User: The site on this target, the heme-degrading monooxygenase HmoA from Alphaproteobacteria, mixes nonpolar side chains with acidic and basic ones across helix, strand and loop. How can a 63-residue minibinder cover the oily parts while accommodating the charges?

Target: MTPTNRLRSAIAATALTMASPAAADVTLINVFEVPAGQEQRAIAAWEEARDFLKTQPGYVTTTLHQAVTPDARFALINVATWTSAEAFAEATRRMREAGVFPAIEGLKINPALYRVVRGDESGTPEQD

Starting binder: SANEMIYVQMELKYMSYMNALSKKQIKEAHEVRDYAHANIKKLTQEEMEELYDELMRVLEAPQ

Predicted complex (target, then binder):
């Protein structure tokens, strides 16, 4: 019994107008375990990926964060916004097909897509 | 659709493993991912889930 959890949803299908559609976006958070001494190479590789991805349909924005303390498990964290999960997957598939940047030995990547579920009033994530 | 979300999961999992894969694993993962992408409209959800499981077996295989 496989109840297709198709919450089909509700959403996207008719996210028709452009009047403040930010709530429909998805957030990529990609955390990186970077081998000691490889931070500059990881940042450079990330910049090559960003330069490719910013040309792709559905790209909105991205910011790369570096840990302020030297022993953080995740030395780099990327937070990006895409208009849909599908656009993200297609863009990254194309990037890999194009061979845009080389793999970095020992770099561990853990990406996932998120939506905002809570915030505070100064950040106002629930504002339309 | 459900198949598109399963495919998104496949791409996310591949990303998390790709820097640690052997050449054989890279080739096998590519074959699974490409098949899923190329046939996404005609595969059932159960078939897509089986491809996801196959991808995970490739990614998690001992080197």
């Amino acid at each position: 019994m496989t109840p297709t959890n198709r919450l089909r949803s509700a959403i996207a299908a008719t996210a028709l107008t452009m009047a403040s559609p930010a709530a429909a976006d998805v957030t990529l958070i990609n955390v990186f375990e970077v081998p000691a001494g490889q931070e500059q190479r990881a940042i450079a590789a990330w910049e090559e990926a960003r330069d490719f991805l910013k040309t792709q349909p559905g790209y909105v924005t991205t910011t790369l964060h570096q840990a302020v303390t030297p022993d953080a498990r995740f030395a780099l964290i990327n937070v990006a916004t895409w208009t849909s999960a599908e656009a993200f997957a297609e863009a990254t598939r194309r990037m890999r097909e194009a061979g845009v940047f080389p793999a970095i030995e020992g770099l561990k990547i853990n990406p996932a897509l998120y939506r905002v579920v809570r915030g505070d009033e100064s950040g106002t994530p629930e504002q339309d | 659709s459900a198949n598109e979300m399963i495919y998104v999961q496949m791409e996310l999992k591949y990303m998390s493993y790709m820097n640690a894969l052997s050449k054989k694993q890279i080739k096998e993962a590519h074959e699974v991912r490409d098949y899923a992408h190329a046939n996404i409209k005609k595969l059932t959800q159960e078939e897509m889930e089986e491809l996801y499981d196959e991808l995970m077996r490739v990614l998690e295989a001992p080197q």

Advisor: Every structure and binding effect here is a computer prediction, not a measurement. The binder's first helix lies across target A85, F88, A89 and P111, with binder E11 pairing with target R96. Binder N19, in the following loop, hydrogen-bonds to the backbone of target L107, and the second helix presents H37 to target E90 and R93. Each round mutates the baseline, the best design so far.

User: What do M5F and H37Y do?

Advisor: The pair is predicted to be highly deleterious. Binder M5 rests on target A85, whereas phenylalanine meets T14, A15 and M18 near the target's N-terminus. Tyrosine keeps the histidine's hydrogen bond to target E90 but loses the one to R93. Either larger ring could be responsible.

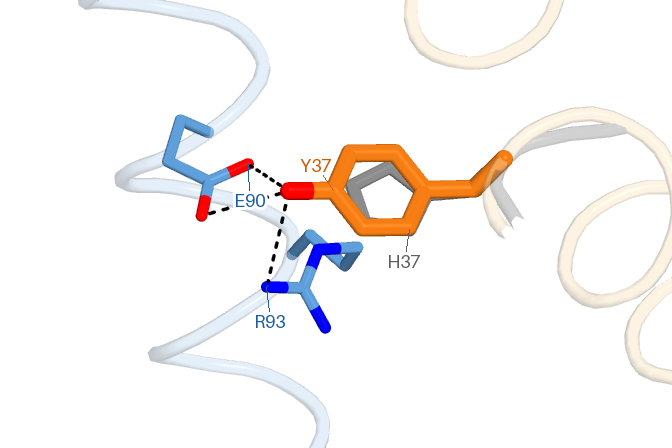
H37Y beside target E90 and R93, with the old binder overlaid on the new pose, the old side chain gray, the new one orange and target residues blue. In every panel, a dashed line is a polar contact in that particular model; the discussion ignores those that don't recur across predictions.

User: How about L12V, H37F and Q45Y?

Advisor: This is expected to be a much weaker binder, with no reliable placement on the target. Binder L12 normally nestles among target F88, P111, A112 and L113, which valine may be too short to reach. Phenylalanine cannot make H37's hydrogen bonds, while Q45, in the third helix, has no lasting contact to lose.

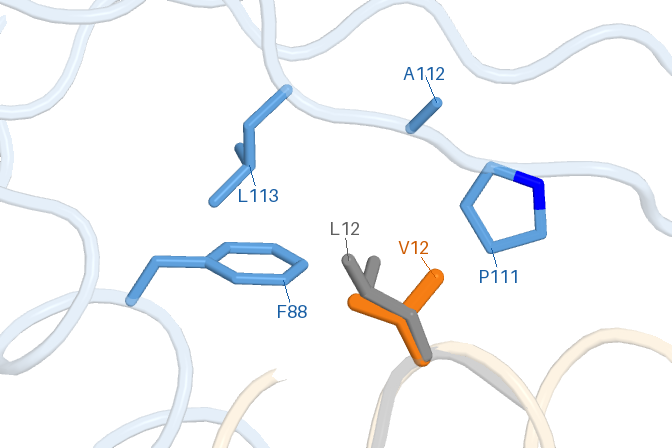
L12V overlaid on the earlier pose, with target F88, P111, A112 and L113.

User: And N19S with K24E?

Advisor: They are predicted to be harmful. Serine preserves the hydrogen bond to the target's L107 backbone, and position 24 stays clear of the target. Binder H37 loses its bond to target R93, but the local contacts offer no clear cause.

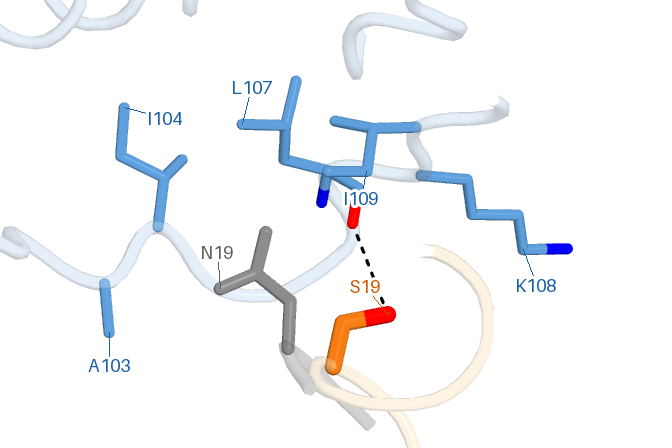
N19S beside target I104, L107 and I109.

User: What happens with M5I, S16M and H37D?

Advisor: Together they are predicted to destabilize the complex severely. Isoleucine loses target A85, and aspartate loses E90 and R93, perhaps repelled by the glutamate. Methionine 16 settles against target N110 and binder E11 gains a hydrogen bond to target T92, but the binder shifts and N19's backbone bond disappears.

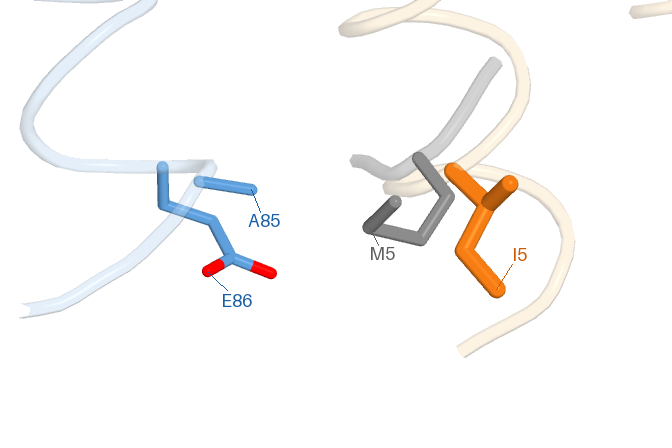
M5I near target A85 and E86.

User: Suppose we combine E4A and L12E?

Advisor: Expect a sharp reduction in affinity; the model cannot place this variant confidently. Alanine removes an acid lying close to target E86, which seems benign. The likelier problem is glutamate at 12, since burying a charge against target F88 and P111 means shedding water without gaining a partner.

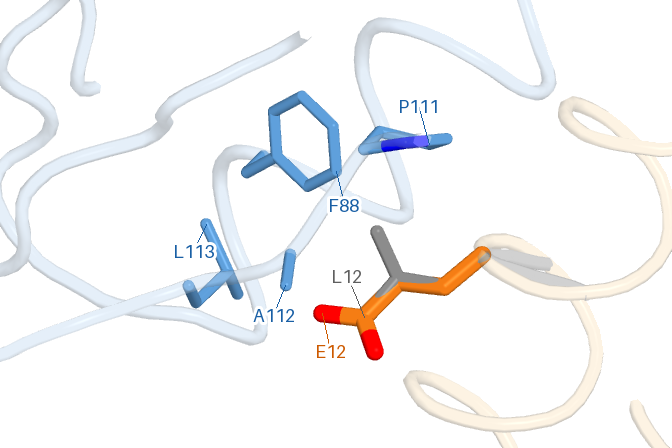
L12E overlaid on the earlier pose, with target F88, P111, A112 and L113.

User: What about N19V and Q45Y?

Advisor: The combination is predicted to be deleterious. Valine has no side-chain donor for the target's L107 backbone and only grazes that loop, while Y45 makes no lasting contact. Binder H30 gains a hydrogen bond to target R96, but E11 loses its salt bridge there.

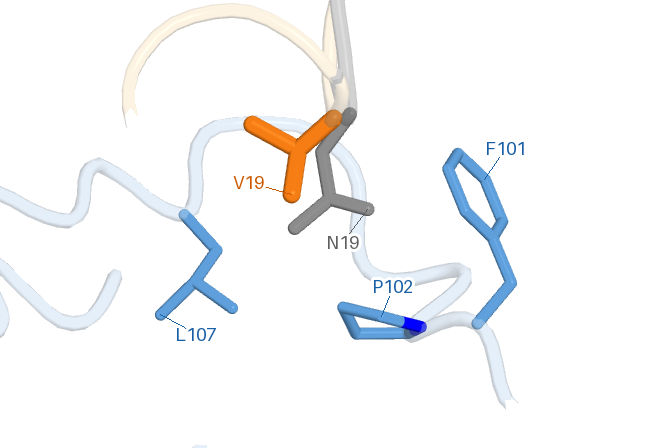
N19V near target F101, P102 and L107, with the old binder overlaid on the new pose.

User: What does E4M do alone?

Advisor: It is predicted to be neutral. Methionine still leans on target E86, without the like-charge pairing, suggesting that this repulsion costs little. The starting design remains the baseline.

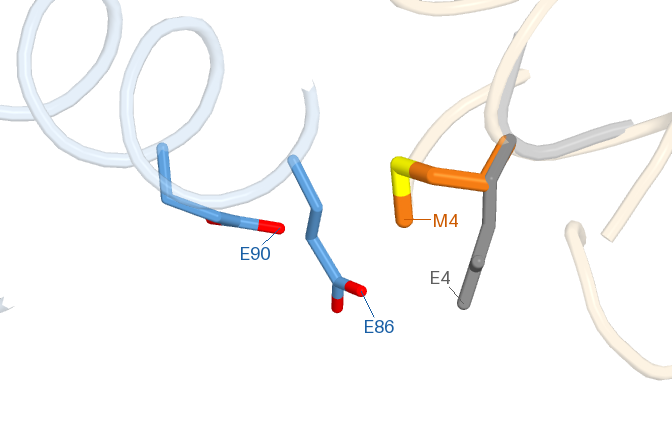
E4M with target E86 and E90.

User: And M15L?

Advisor: That mutation is expected to reduce affinity. Binder M15, on the first helix, lies against target F88 and P111; leucine keeps P111 but trades F88 for R96. The E11 salt bridge and H37's bond to target R93 also vanish. Methionine's longer, unbranched chain probably fits this spot better.

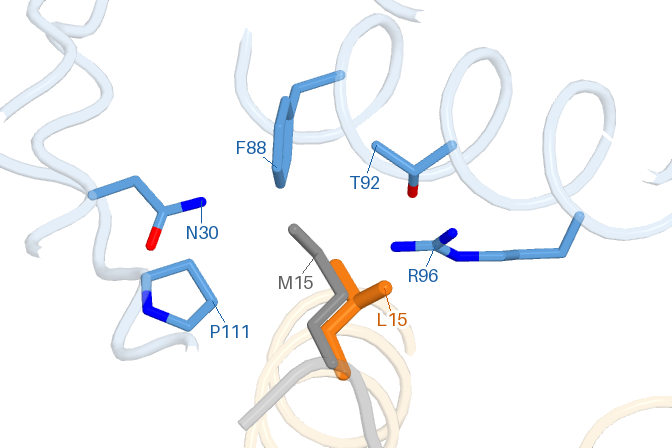
M15L among target F88, T92, R96 and P111.

User: What about E4M together with S16Q and M18V?

Advisor: This trio is predicted to be beneficial and becomes the baseline. M4 again touches target E86. Q16, like serine, only brushes target I109, N110 and P111, and V18 gives up faint contacts with R96 and I109. Since E4M alone appears neutral, the other mutations probably matter, though the contacts do not show how.

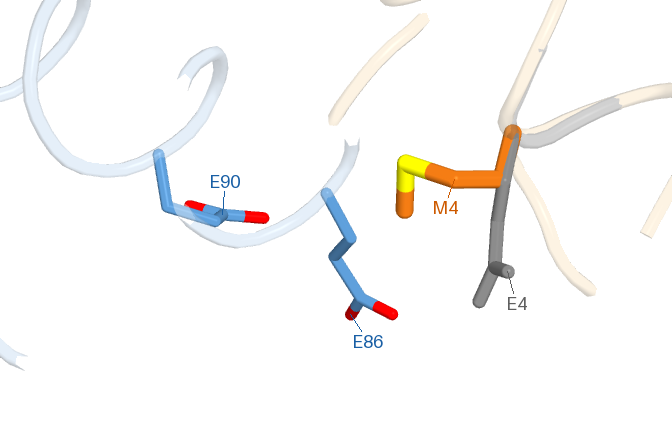
E4M with target E86 and E90, the old binder overlaid on the new pose.

User: From there, what do E11M and Q16E do?

Advisor: They are predicted to be very harmful, leaving the binding arrangement uncertain. Methionine cannot form binder E11's salt bridge to target R96, and glutamate would put a charge beside the largely nonpolar stretch from target I109 to P111. Either could account for the result.

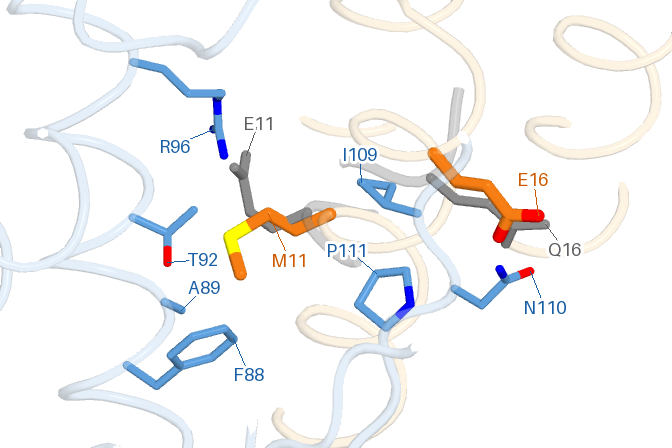
E11M and Q16E with target R96, I109, N110 and P111.

User: How do Q16S and H37R fare?

Advisor: The variant is expected to be a weaker binder. Arginine forms a salt bridge with target E90 but abandons R93, a fellow positive charge, whereas histidine engages both. Serine also loses a light touch on target N110, so the blame cannot be assigned.

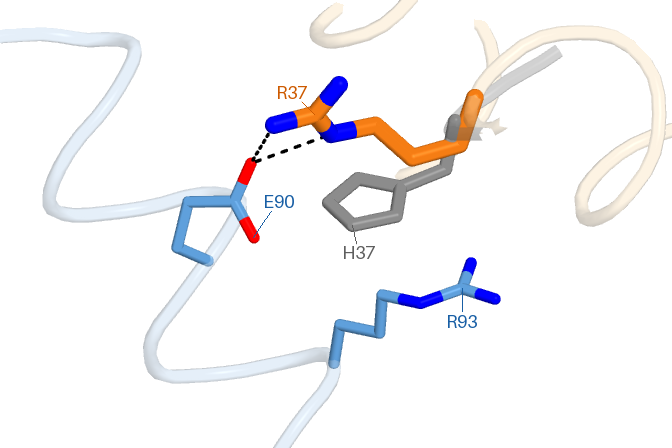
H37R facing target E90 and R93.

User: And Q16S with K42E?

Advisor: This pair is predicted to destabilize the complex. Binder position 42, on the second helix, has no lasting target contact with either charge, and serine again falls short of target N110. The recurrence hints that glutamine suits position 16 better, although K42E could act indirectly.

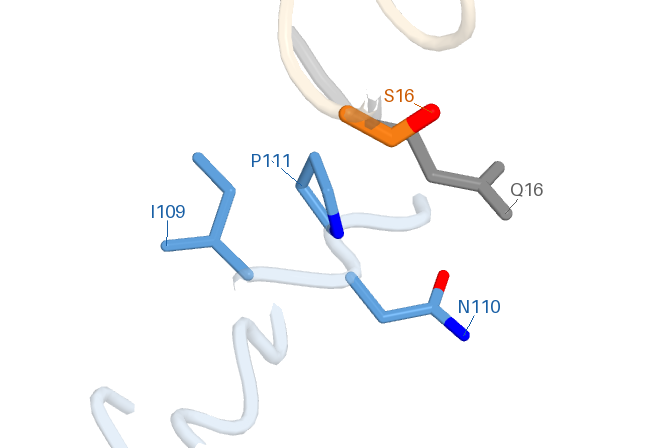
Q16S beside target I109, N110 and P111.

User: What about E31D and R57N?

Advisor: They are predicted to be harmless but bring no gain, so the baseline stays. These positions, on the binder's second and third helices, do not engage the target steadily before or after.

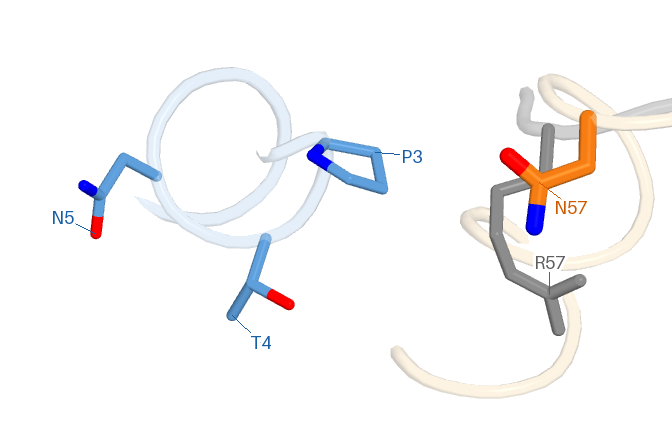
R57N with target P3, T4 and N5.

User: And E49D with R57M?

Advisor: Affinity is expected to stay about the same, and neither is kept. Shortening binder E49, on the third helix, removes its contact with target L7, and position 57 remains unengaged. The pose shifts, but the lost contact seems dispensable.

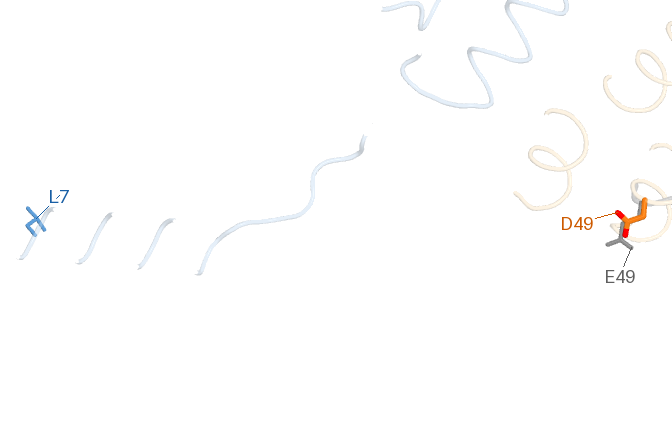
E49D near target L7.

User: What do V18G and E49F do?

Advisor: They are predicted to be helpful, and both join the baseline. Phenylalanine trades target L7 for R8 and I11, plausibly giving this N-terminal segment a better nonpolar surface. Glycine just skims target R96, while binder Y14 gains a backbone hydrogen bond involving that arginine and E11 gains contact with target A89 and R93. Neither mutation can claim sole credit.

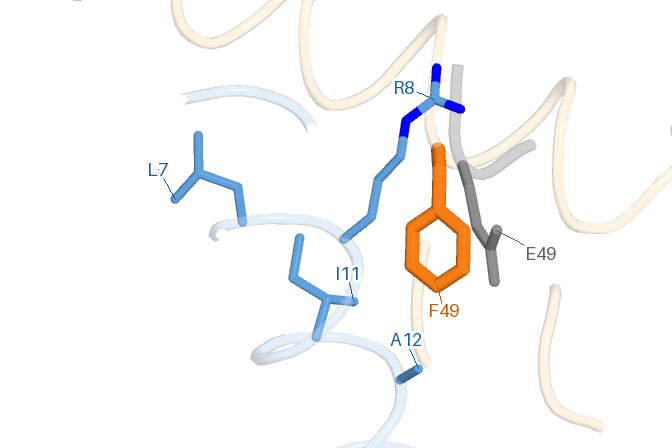
E49F with target L7, R8, I11 and A12.

User: What about Q16G?

Advisor: It is expected to reduce affinity greatly. In this baseline binder Q16 rests against target P111, whereas glycine scarcely reaches P111 or I109. Losing that support is a plausible cause, and glycine may also loosen the first helix, especially with G18 nearby.

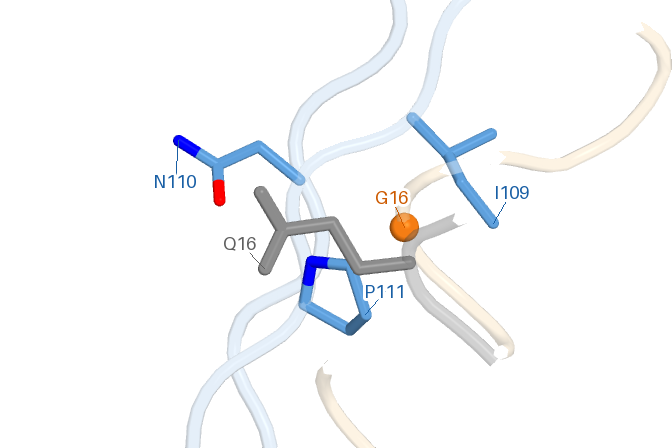
Q16G beside target I109, N110 and P111.

User: And R33L?

Advisor: This mutation is predicted to stabilize the complex and is carried forward. Binder R33, on the second helix, touches target R93 but puts a positive charge close to R96. Leucine instead lies against R96, which now forms salt bridges with binder E11 and D34. Removing the repulsion probably lets the arginine settle among these acids, outweighing losses such as Y14's backbone bond.

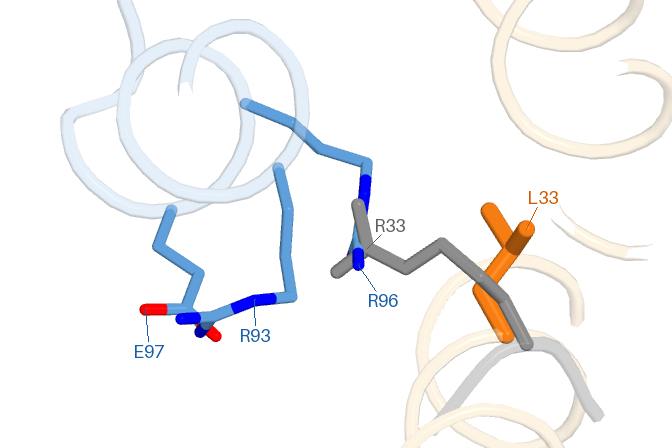
R33L with target R93, R96 and E97.

User: What happens with L12M, N19I and L33W?

Advisor: The result is expected to be a far weaker binder. Methionine keeps target F88 and P111 but loses A112. Isoleucine replaces N19's hydrogen bonds to the target's I104 and L107 backbone with nonpolar contacts, and tryptophan meets R93 instead of R96. Binder Q16 also leaves target P111. The damage cannot be pinned on one mutation.

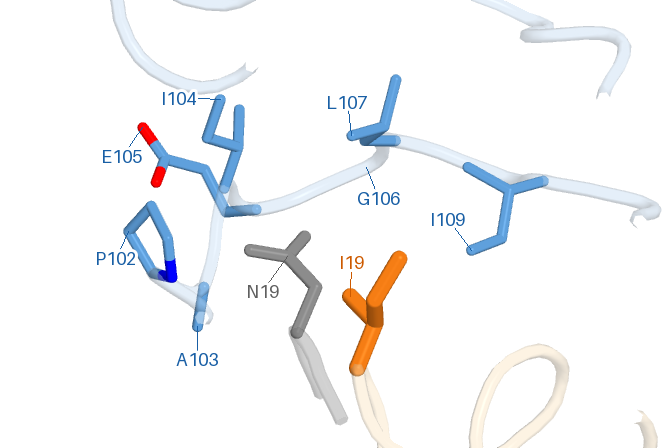
N19I beside target I104, L107 and I109.

User: Which design comes out best overall?

Advisor: The one carrying E4M, S16Q, M18G, R33L and E49F. It is expected to be a much stronger binder than the start, and its interface is modelled with confidence.

Final binder: SANMMIYVQMELKYMQYGNALSKKQIKEAHEVLDYAHANIKKLTQEEMFELYDELMRVLEAPQ

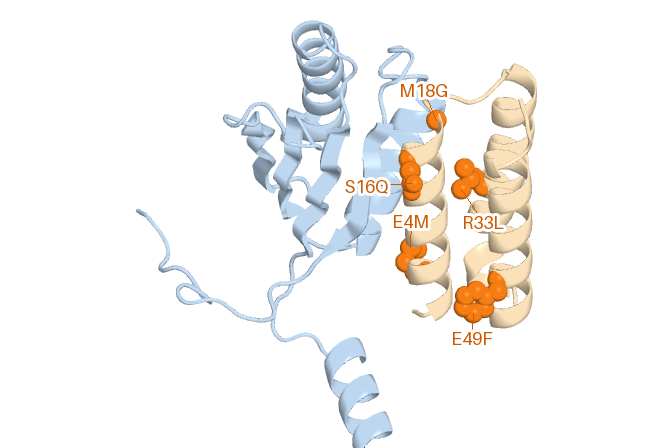
The whole final complex, with the target pale blue, the binder pale orange and side chains that differ from the start as orange spheres.

User: So what does this target want from a binder?

Advisor: The predictions favor a nonpolar face on the first helix: M5 and V8 over target A85, leucine at 12 and methionine at 15 against F88 and P111, and glutamine at 16 beside that proline. Target R96 is best served by acids at binder 11 and 34, with leucine at 33. Asparagine at 19 suits the target's loop backbone, and histidine at 37 spans E90 and R93. Phenylalanine at 49 is favored in company with G18, while position 4 accepts glutamate or methionine.

The clearest things to avoid, according to the predictions, are arginine at 33, glycine at 16 and leucine at 15. They also discourage shortening or charging position 12, removing the acid at 11, and replacing M5, N19 or H37, though that evidence comes from combined mutations.